The surface covered by this antibody Fv lay on a PASTA domain-containing protein from Streptomyces. It consisted largely of loops, together with parts of helices and strands, and mixed aromatic and aliphatic side chains with polar and basic ones.

Target sequence: MMKRILTTSFLVLSCLVPAAPAQADGPERMPQVAGQGLVAAYRALNFDTSVQLRDGRGAGRHVLWPASWKVCSQSPEAAAPLQGRHATLTVVKTHEACPA

Starting Fv: VH: EVQLVESGGGLVKPGGSLRLSCAASGFTFSNYIMHWVRQTPEKRLEWVATIPTKGDETYFPDSVKGRFTISRDNAKNSLYLQMNSLRAEDTAVYYCARDSSESSWAIFIRMDVWGQGTTVTVSS VL: DIVMTQTPLSLSVTPGQPASISCKSSQRLVSSSGFNFLNWYLQKPGQSPQLLIYYNSKRASGVPDRFSGSGSGTDFTLKISRVEAEDVGVYYCMQNFQEPITFGGGTKVEIK

Modelled complex:
């Protein structure tokens, strides 16, 4: 059983190790970031630049100064496996009310 | 090739107005945040204006707020800076600059493409 | 406004030797590890500025690995491990931590 599979498993394991240095820096599971400032959320996400932002006011605004923004909601929920998926954060400016 | 070309600079008296243009080519202009930055005769760089992709909210430092207006025409791949009530301290080379990001979040301002600049001189 | 202070104002370097440029901010540019909201730009003679370093530590596309950024908080350094003739120009740091965006006063690098 294991002789042939062990040889194949070593090759498969080598292929499963991320070779792309820029793509392997996110956490394994989604942290709890809703309710935090955006910079703190980025820190919890290991500064993964693939994280997507949505304007919680629906105006399509871009985040220009991350320290002035906060996270209203997140996808996926906390503790959900990320496993190659990209997190999405709904954000507003720190002085704004989060949508429902 | 990605290119930005400014025009409309010139000599103007204090209190006068100028309109600068920036023609973009080689990229999908409507997907990018755009900036104006000026370089004074002393070679200091000063941020002047920022406009998001849809032009729905514009940003200025206090030194030009209320006097300058930034706008864009995405159908013409063009960015504009309307400068009113010009002062001697507005004398500078004006650059347009494209903001860029490696991700869908444009949260870290990175001016990755700059034009050649257009010179504005405000003098009696 | 965040004041960005660069030293030295000018720097004359023998080709092949290292160079180091300091940028200090009047406020912290990050509250978390790993990312500082600081960019470096190079303006070569007769050219417009070009992006060199972003997030203090990331090289822009096409920038040689002899350029590196270091420091954190309020004290930042751009290092050139071996200066080449093409590195001549004025280097500017820029903060994008908070509005308004502000630049350092520039550091001129020359070959002697």
């Amino acid at each position: 059983m294991m002789k042939r599979i062990l040889t194949t498993s070593f090759l498969v394991l080598s292929c499963l190790v991320p070779a792309a240095p820029a793509q392997a820096d996110g956490p394994e599971r989604m942290p709890q970031v809703a309710g935090q400032g955006l910079v703190a959320a980025y820190r919890a996400l290991n500064f993964d630049t693939s994280v997507q932002l949505r304007d919680g006011r629906g105006a399509g605004r871009h985040v220009l100064w991350p320290a002035s923004w906060k996270v209203c909601s997140q996808s996926p929920e906390a503790a959900a496996p990320l496993q190659g998926r990209h997190a999405t954060l709904t954000v507003v400016k720190t002085h704004e009310a989060c949508p429902a | 090739e990605v290119q930005l070309v400014e025009s409309g600079g010139g000599l103007v008296k204090p209190g006068g107005s100028l309109r600068l243009s920036c023609a973009a080519s080689g990229f999908t202009f409507s997907n990018y945040i755009m900036h104006w930055v000026r370089q004074t005769p002393e070679k200091r760089l000063e941020w002047v204006a920022t406009i998001p992709t849809k032009g729905d909210e514009t940003y200025f430092p206090d030194s030009v707020k209320g006097r300058f207006t930034i706008s864009r025409d995405n159908a013409k791949n063009s960015l504009y800076l309307q400068m009113n009530s010009l002062r001697a301290e507005d004398t500078a080379v004006y650059y347009c600059a494209r903001d860029s990001s490696e991700s869908s979040w444009a949260i870290f301002i990175r001016m990755d493409v700059w034009g050649q600049g257009t010179t504005v001189t405000v003098s009696s | 406004d965040i004041v960005m202070t660069q030293t030295p104002l000018s720097l004359s370097v023998t080709p092949g030797q290292p160079a180091s440029i300091s940028c200090k901010s009047s406020q912290r540019l990050v509250s978390s590890s790993g990312f500082n909201f600081l960019n470096w730009y190079l303006q070569k003679p007769g050219q417009s500025p070009q992006l060199l370093i972003y997030y203090n530590s990331k090289r822009a596309s096409g920038v040689p690995d002899r350029f590196s950024g270091s420091g954190s908080g309020t004290d930042f350094t751009l290092k050139i491990s071996r200066v080449e003739a093409e590195d001549v120009g004025v280097y500017y740091c820029m903060q994008n931590f908070q509005e308004p965006i502000t630049f350092g006063g520039g550091t001129k690098v020359e070959i002697k």

The binder's heavy and light chains are marked HC and LC, and each chain is numbered sequentially rather than by an antibody convention. All structures and all effects of sequence changes were computed predictions, not measurements.

In the starting model, target W65 was surrounded by HC W47, Y59 and I109 and by LC E99 and I101. The third HC hypervariable loop lay across target Y42 and its neighbours, LC F35 rested on target F47, and HC E57 formed a salt bridge with target K93.

The first variant, LC F97L, was predicted to be neutral. In the third LC loop, phenylalanine and leucine both rested against target A67, suggesting that this small nonpolar contact did not require an aromatic ring. The starting design remained the parent sequence, the one on which further swaps were made and against which they were judged.

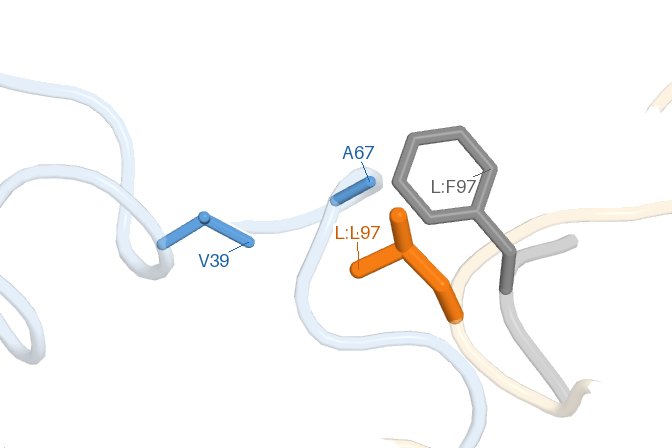
LC F97L beside target V39 and A67, with the old side chain in gray, the new one in orange and target residues in blue. The close-ups each come from a single predicted structure, whose polar contacts are dashed; the discussion ignores those that don't recur across predictions.

HC E57L was predicted to destabilize the complex and was dropped. The glutamate, in the second HC loop, had paired with target K93, whereas the leucine could not be placed with confidence. Removing the lysine's charged partner was a plausible cause, although the variant's geometry remained uncertain.

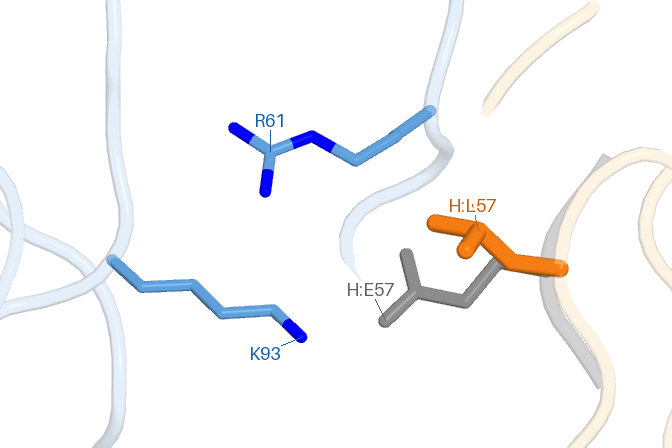
HC E57L near target R61 and K93, with the variant laid onto the earlier design's pose.

The swap LC I101T was predicted to be beneficial. Isoleucine in the third LC loop had offered target W65 only a nonpolar surface, while threonine formed a hydrogen bond with it. Tryptophan has polar groups as well as a broad ring, which may explain why a small hydroxyl-bearing neighbour suited it. Elsewhere, LC Y55 met target T49, and LC F97 gained contact with target V39 and a backbone hydrogen bond with target A67. This variant became the parent sequence.

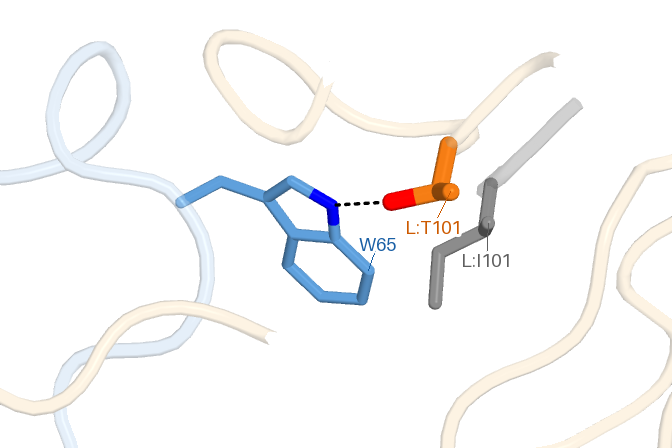
LC I101T beside target W65.

Together, HC T53L/LC E99Q were predicted to be deleterious. In the second HC loop, leucine pressed against target H62, which threonine had only grazed. In the third LC loop, glutamine preserved the contact with target W65 but removed a negative charge. LC Y55 also parted from target T49. Neither swap could be blamed alone, and neither was kept.

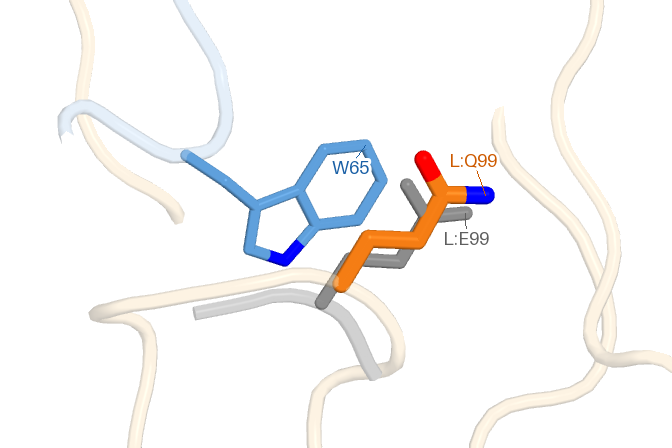
LC E99Q beside target W65.

A large destabilization was predicted for HC A106V/LC T101M. Alanine in the third HC loop had fitted against target Y42 and L53, but valine only brushed target Y42 and V51. Methionine lost the hydrogen bond to target W65 and scarcely reached it. The binder shifted, breaking the LC Y55 contact with target T49 and the LC F97 backbone bond to target A67. Either larger side chain might have been hard to accommodate, and the parent sequence stood.

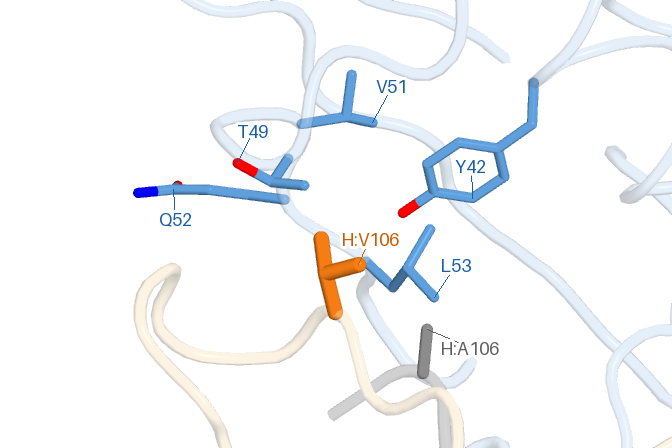
HC A106V among target Y42, T49, V51, Q52 and L53.

The variant LC N96L/T101I was predicted to be strongly deleterious and was discarded. Asparagine in the third LC loop had lightly touched target L64, W65 and P66. Both new side chains merely skimmed target W65, and the threonine's hydrogen bond disappeared. As the binder moved, HC I33, HC W47 and LC Y55 lost target H62, W65 and T49, respectively. Making this corner more hydrophobic apparently did not improve its fit, though the two effects were not separable.

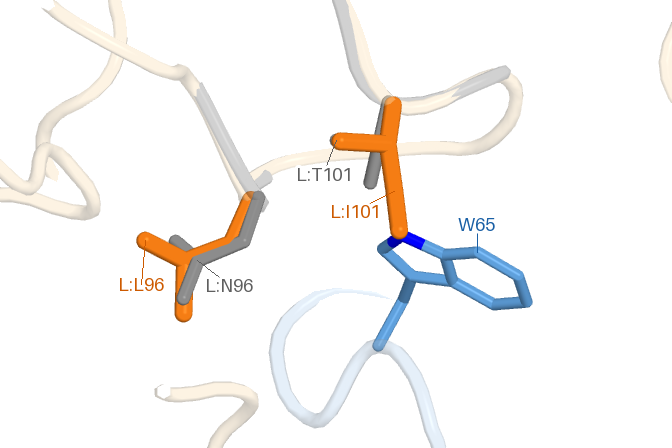
LC N96L/T101I near target W65, with the old binder laid onto the new pose.

HC S104P/LC F97L was predicted to stabilize the complex and became the parent sequence. Serine in the third HC loop had lacked a consistent partner, and proline only grazed target H62. Leucine retained the packing and backbone bond with target A67 but gave up target V39. These contacts did not explain the gain. Proline may have restrained the loop in a useful shape, but the earlier neutral result for LC F97L came from a different background and could not settle the credit.

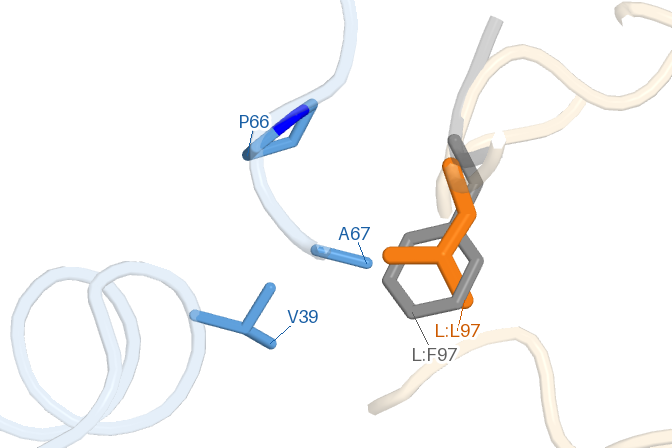
LC F97L beside target V39, P66 and A67.

For LC F35W/T101V, the prediction was a severe destabilization. Tryptophan in the first LC loop reached target N46 in addition to F47, and HC P52 gained target H62. Valine, similar to threonine in shape but lacking its hydroxyl, touched target W65 without a hydrogen bond, and LC L97 lost its backbone bond to target A67. The lost polar interactions may have outweighed the added packing, although the tryptophan could also have been costly. Both swaps were left behind.

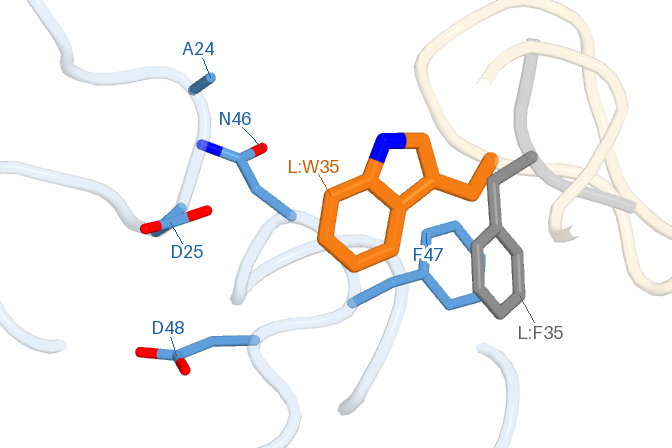
LC F35W with target A24, D25, N46, F47 and D48.

On its own, LC N96W was predicted to be deleterious and was not retained. The large ring settled on target P66, replacing the asparagine's light contacts, and the binder moved. HC W105 gained a backbone bond with target L53, but HC F108 lost both target Y42 and P66. The new ring thus seemed to compete for a surface that the HC already covered.

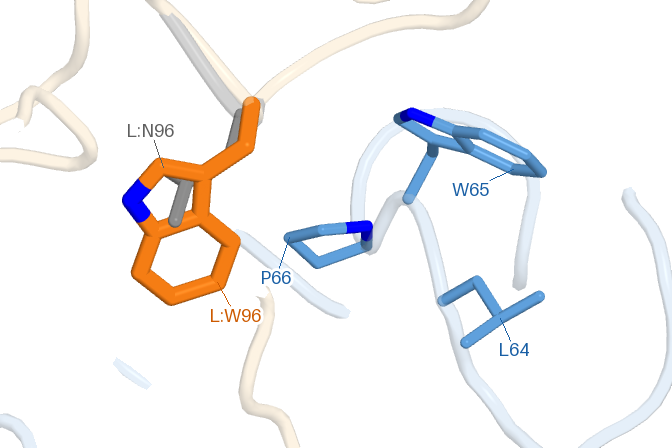
LC N96W near target L64, W65 and P66, with the old binder laid onto the new pose.

Shortening a side chain with HC I107V was predicted to have little effect. In the parent sequence, this residue of the third HC loop made a backbone hydrogen bond with target V63, whereas valine made only glancing contact with target V63 and L64. That bond apparently contributed little or was compensated for. The isoleucine stayed.

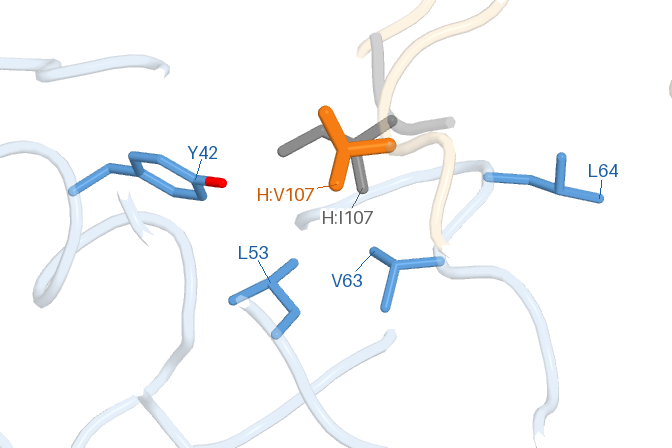
HC I107V among target Y42, L53, V63 and L64.

HC W105Y, in the same loop, was predicted to stabilize the complex. Tryptophan had lain against target Q52 and L53, and tyrosine kept only Q52, while HC T50 gained contact with target L64. The smaller aromatic ring may have let the loop settle better along the target strand, though the contacts alone gave no clear explanation. The swap was carried into the parent sequence.

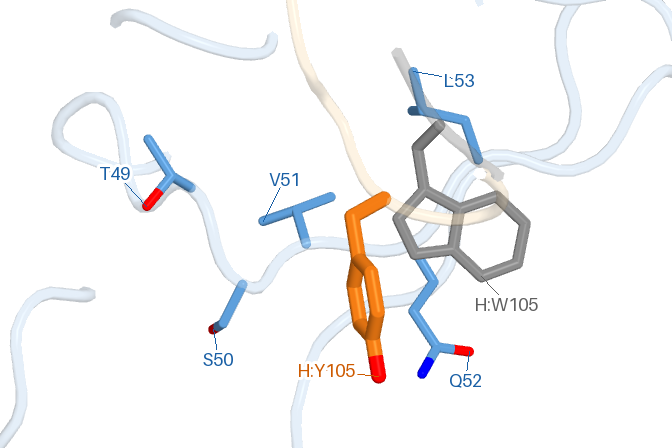
HC W105Y alongside target T49, S50, V51, Q52 and L53.

Adding a hydroxyl through HC F108Y was predicted to destabilize the complex. Phenylalanine in the third HC loop had spanned target Y42 and P66, but tyrosine only brushed target V63 and L64. In the altered pose, HC I107 met target Y42, L53 and V63, while HC A106 lost target L53. The largely nonpolar site probably had little room for a hydroxyl, and phenylalanine was retained.

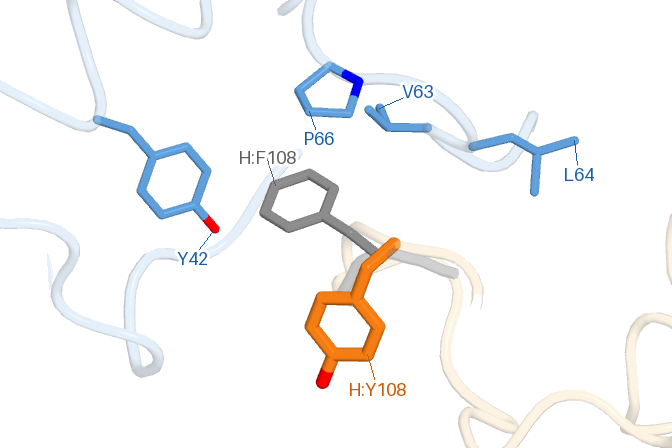
HC F108Y among target Y42, V63, L64 and P66.

The variant HC P104M was predicted to be neutral. By this stage the proline made a backbone hydrogen bond with target L53, and methionine preserved it, consistent with a role played mainly by the main chain. New contacts from HC S103 to target H62, HC Y105 to target S50 and LC V30 to target R43 brought no clear net benefit. The parent sequence was unchanged.

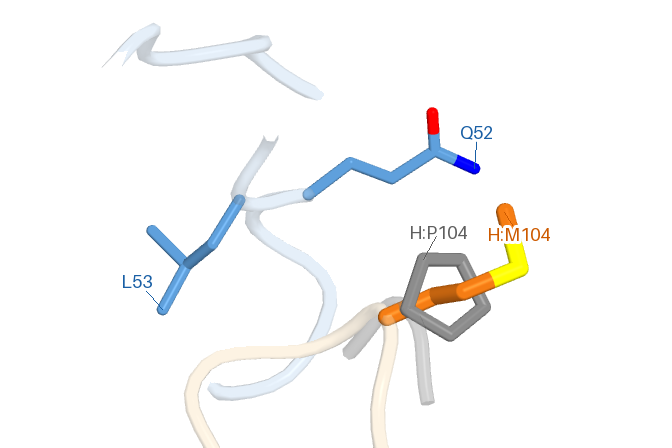
HC P104M beside target Q52 and L53.

HC Y59I was predicted to be highly deleterious and was set aside. Like tyrosine, isoleucine at this position in the second HC loop contacted target L64 and W65. However, nearby HC E57 lost its salt bridge with target K93 and lay against target R61 instead. The tyrosine may therefore have helped to position the charge pair, besides supplying a broad packing surface.

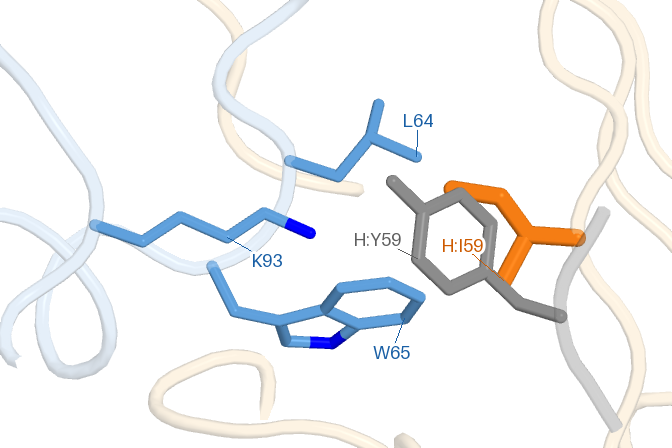
HC Y59I with target L64, W65 and K93.

The paired swaps HC A106K/LC N96E were predicted to destabilize the complex. Lysine exchanged alanine's packing on target Y42 and L53, and its backbone bond with target V51, for a hydrogen bond to the backbone of target T49. Glutamate hardly touched target W65 and P66. The binder shifted, giving HC I107 and LC F35 new contacts but separating HC F108 from target Y42 and P66, and HC T50 from target L64. Added charge or bulk probably suited these nonpolar patches poorly, and neither swap was adopted.

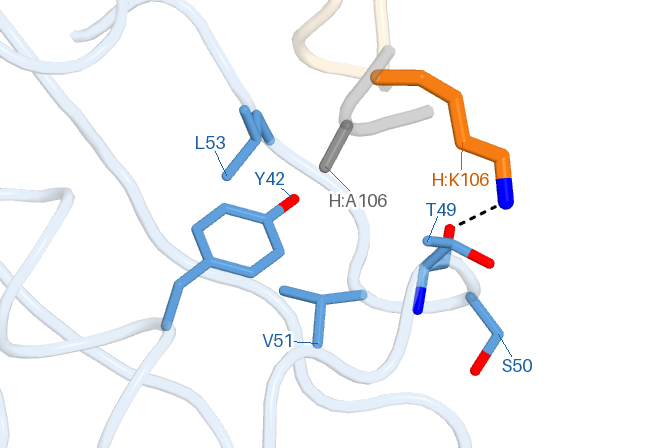
HC A106K among target Y42, T49, S50, V51 and L53.

Reversing a charge with LC E99R was predicted to destabilize the complex greatly, so the glutamate stayed. Arginine still lay against target W65, and LC F35 gained target T49, leaving the result unexplained by contacts. A preference for negative charge here would fit both this variant and the one containing LC E99Q, but it remained an inference.

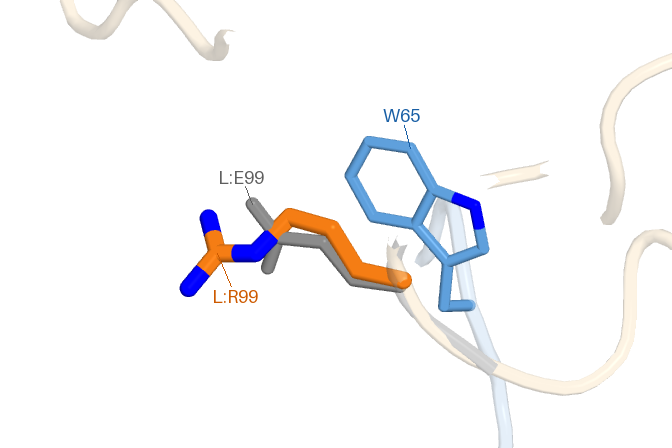
LC E99R beside target W65.

The best design overall carried HC S104P/W105Y and LC F97L/I101T. It was predicted to form a much more stable complex than the starting Fv, with moderate confidence in the modelled interface.

Final Fv: VH: EVQLVESGGGLVKPGGSLRLSCAASGFTFSNYIMHWVRQTPEKRLEWVATIPTKGDETYFPDSVKGRFTISRDNAKNSLYLQMNSLRAEDTAVYYCARDSSESPYAIFIRMDVWGQGTTVTVSS VL: DIVMTQTPLSLSVTPGQPASISCKSSQRLVSSSGFNFLNWYLQKPGQSPQLLIYYNSKRASGVPDRFSGSGSGTDFTLKISRVEAEDVGVYYCMQNLQEPTTFGGGTKVEIK

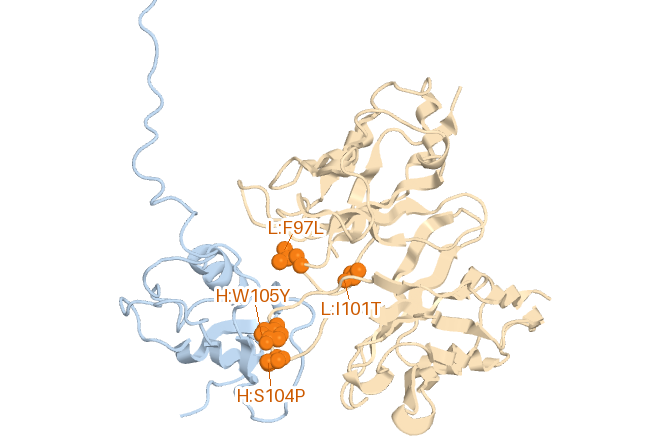
The whole final complex, with the target in pale blue, the binder in pale orange and the side chains that differ from the start as orange spheres.

Taken together, the predictions favored a binder that enclosed target L64 and W65 with the aromatic and aliphatic side chains of HC W47, Y59 and I109, while offering W65 a hydrogen bond from the small, polar LC T101. They favored glutamate at HC 57, opposite target K93, and also at LC 99, for less evident reasons. Around target Y42, L53 and P66, the preferred arrangement had a small alanine at HC 106 and phenylalanine at HC 108, with tyrosine preferred to tryptophan at HC 105 beside target Q52. Backbone hydrogen bonds to target V51, L53 and A67 completed the modelled interface, and there was some latitude in the side chains at HC 104, HC 107 and LC 97.

The predictions argued against a hydrophobic replacement at HC 57, loss of the aromatic ring at HC 59, a hydroxyl at HC 108, a positive charge at LC 99 and a bulky ring in place of LC N96. They also disfavored enlarging HC A106 or giving up LC T101, although those changes were seen only in pairs. On this surface, added bulk was repeatedly accompanied by the loss of existing contacts, and the predictions favored modest side chains that left those contacts in place.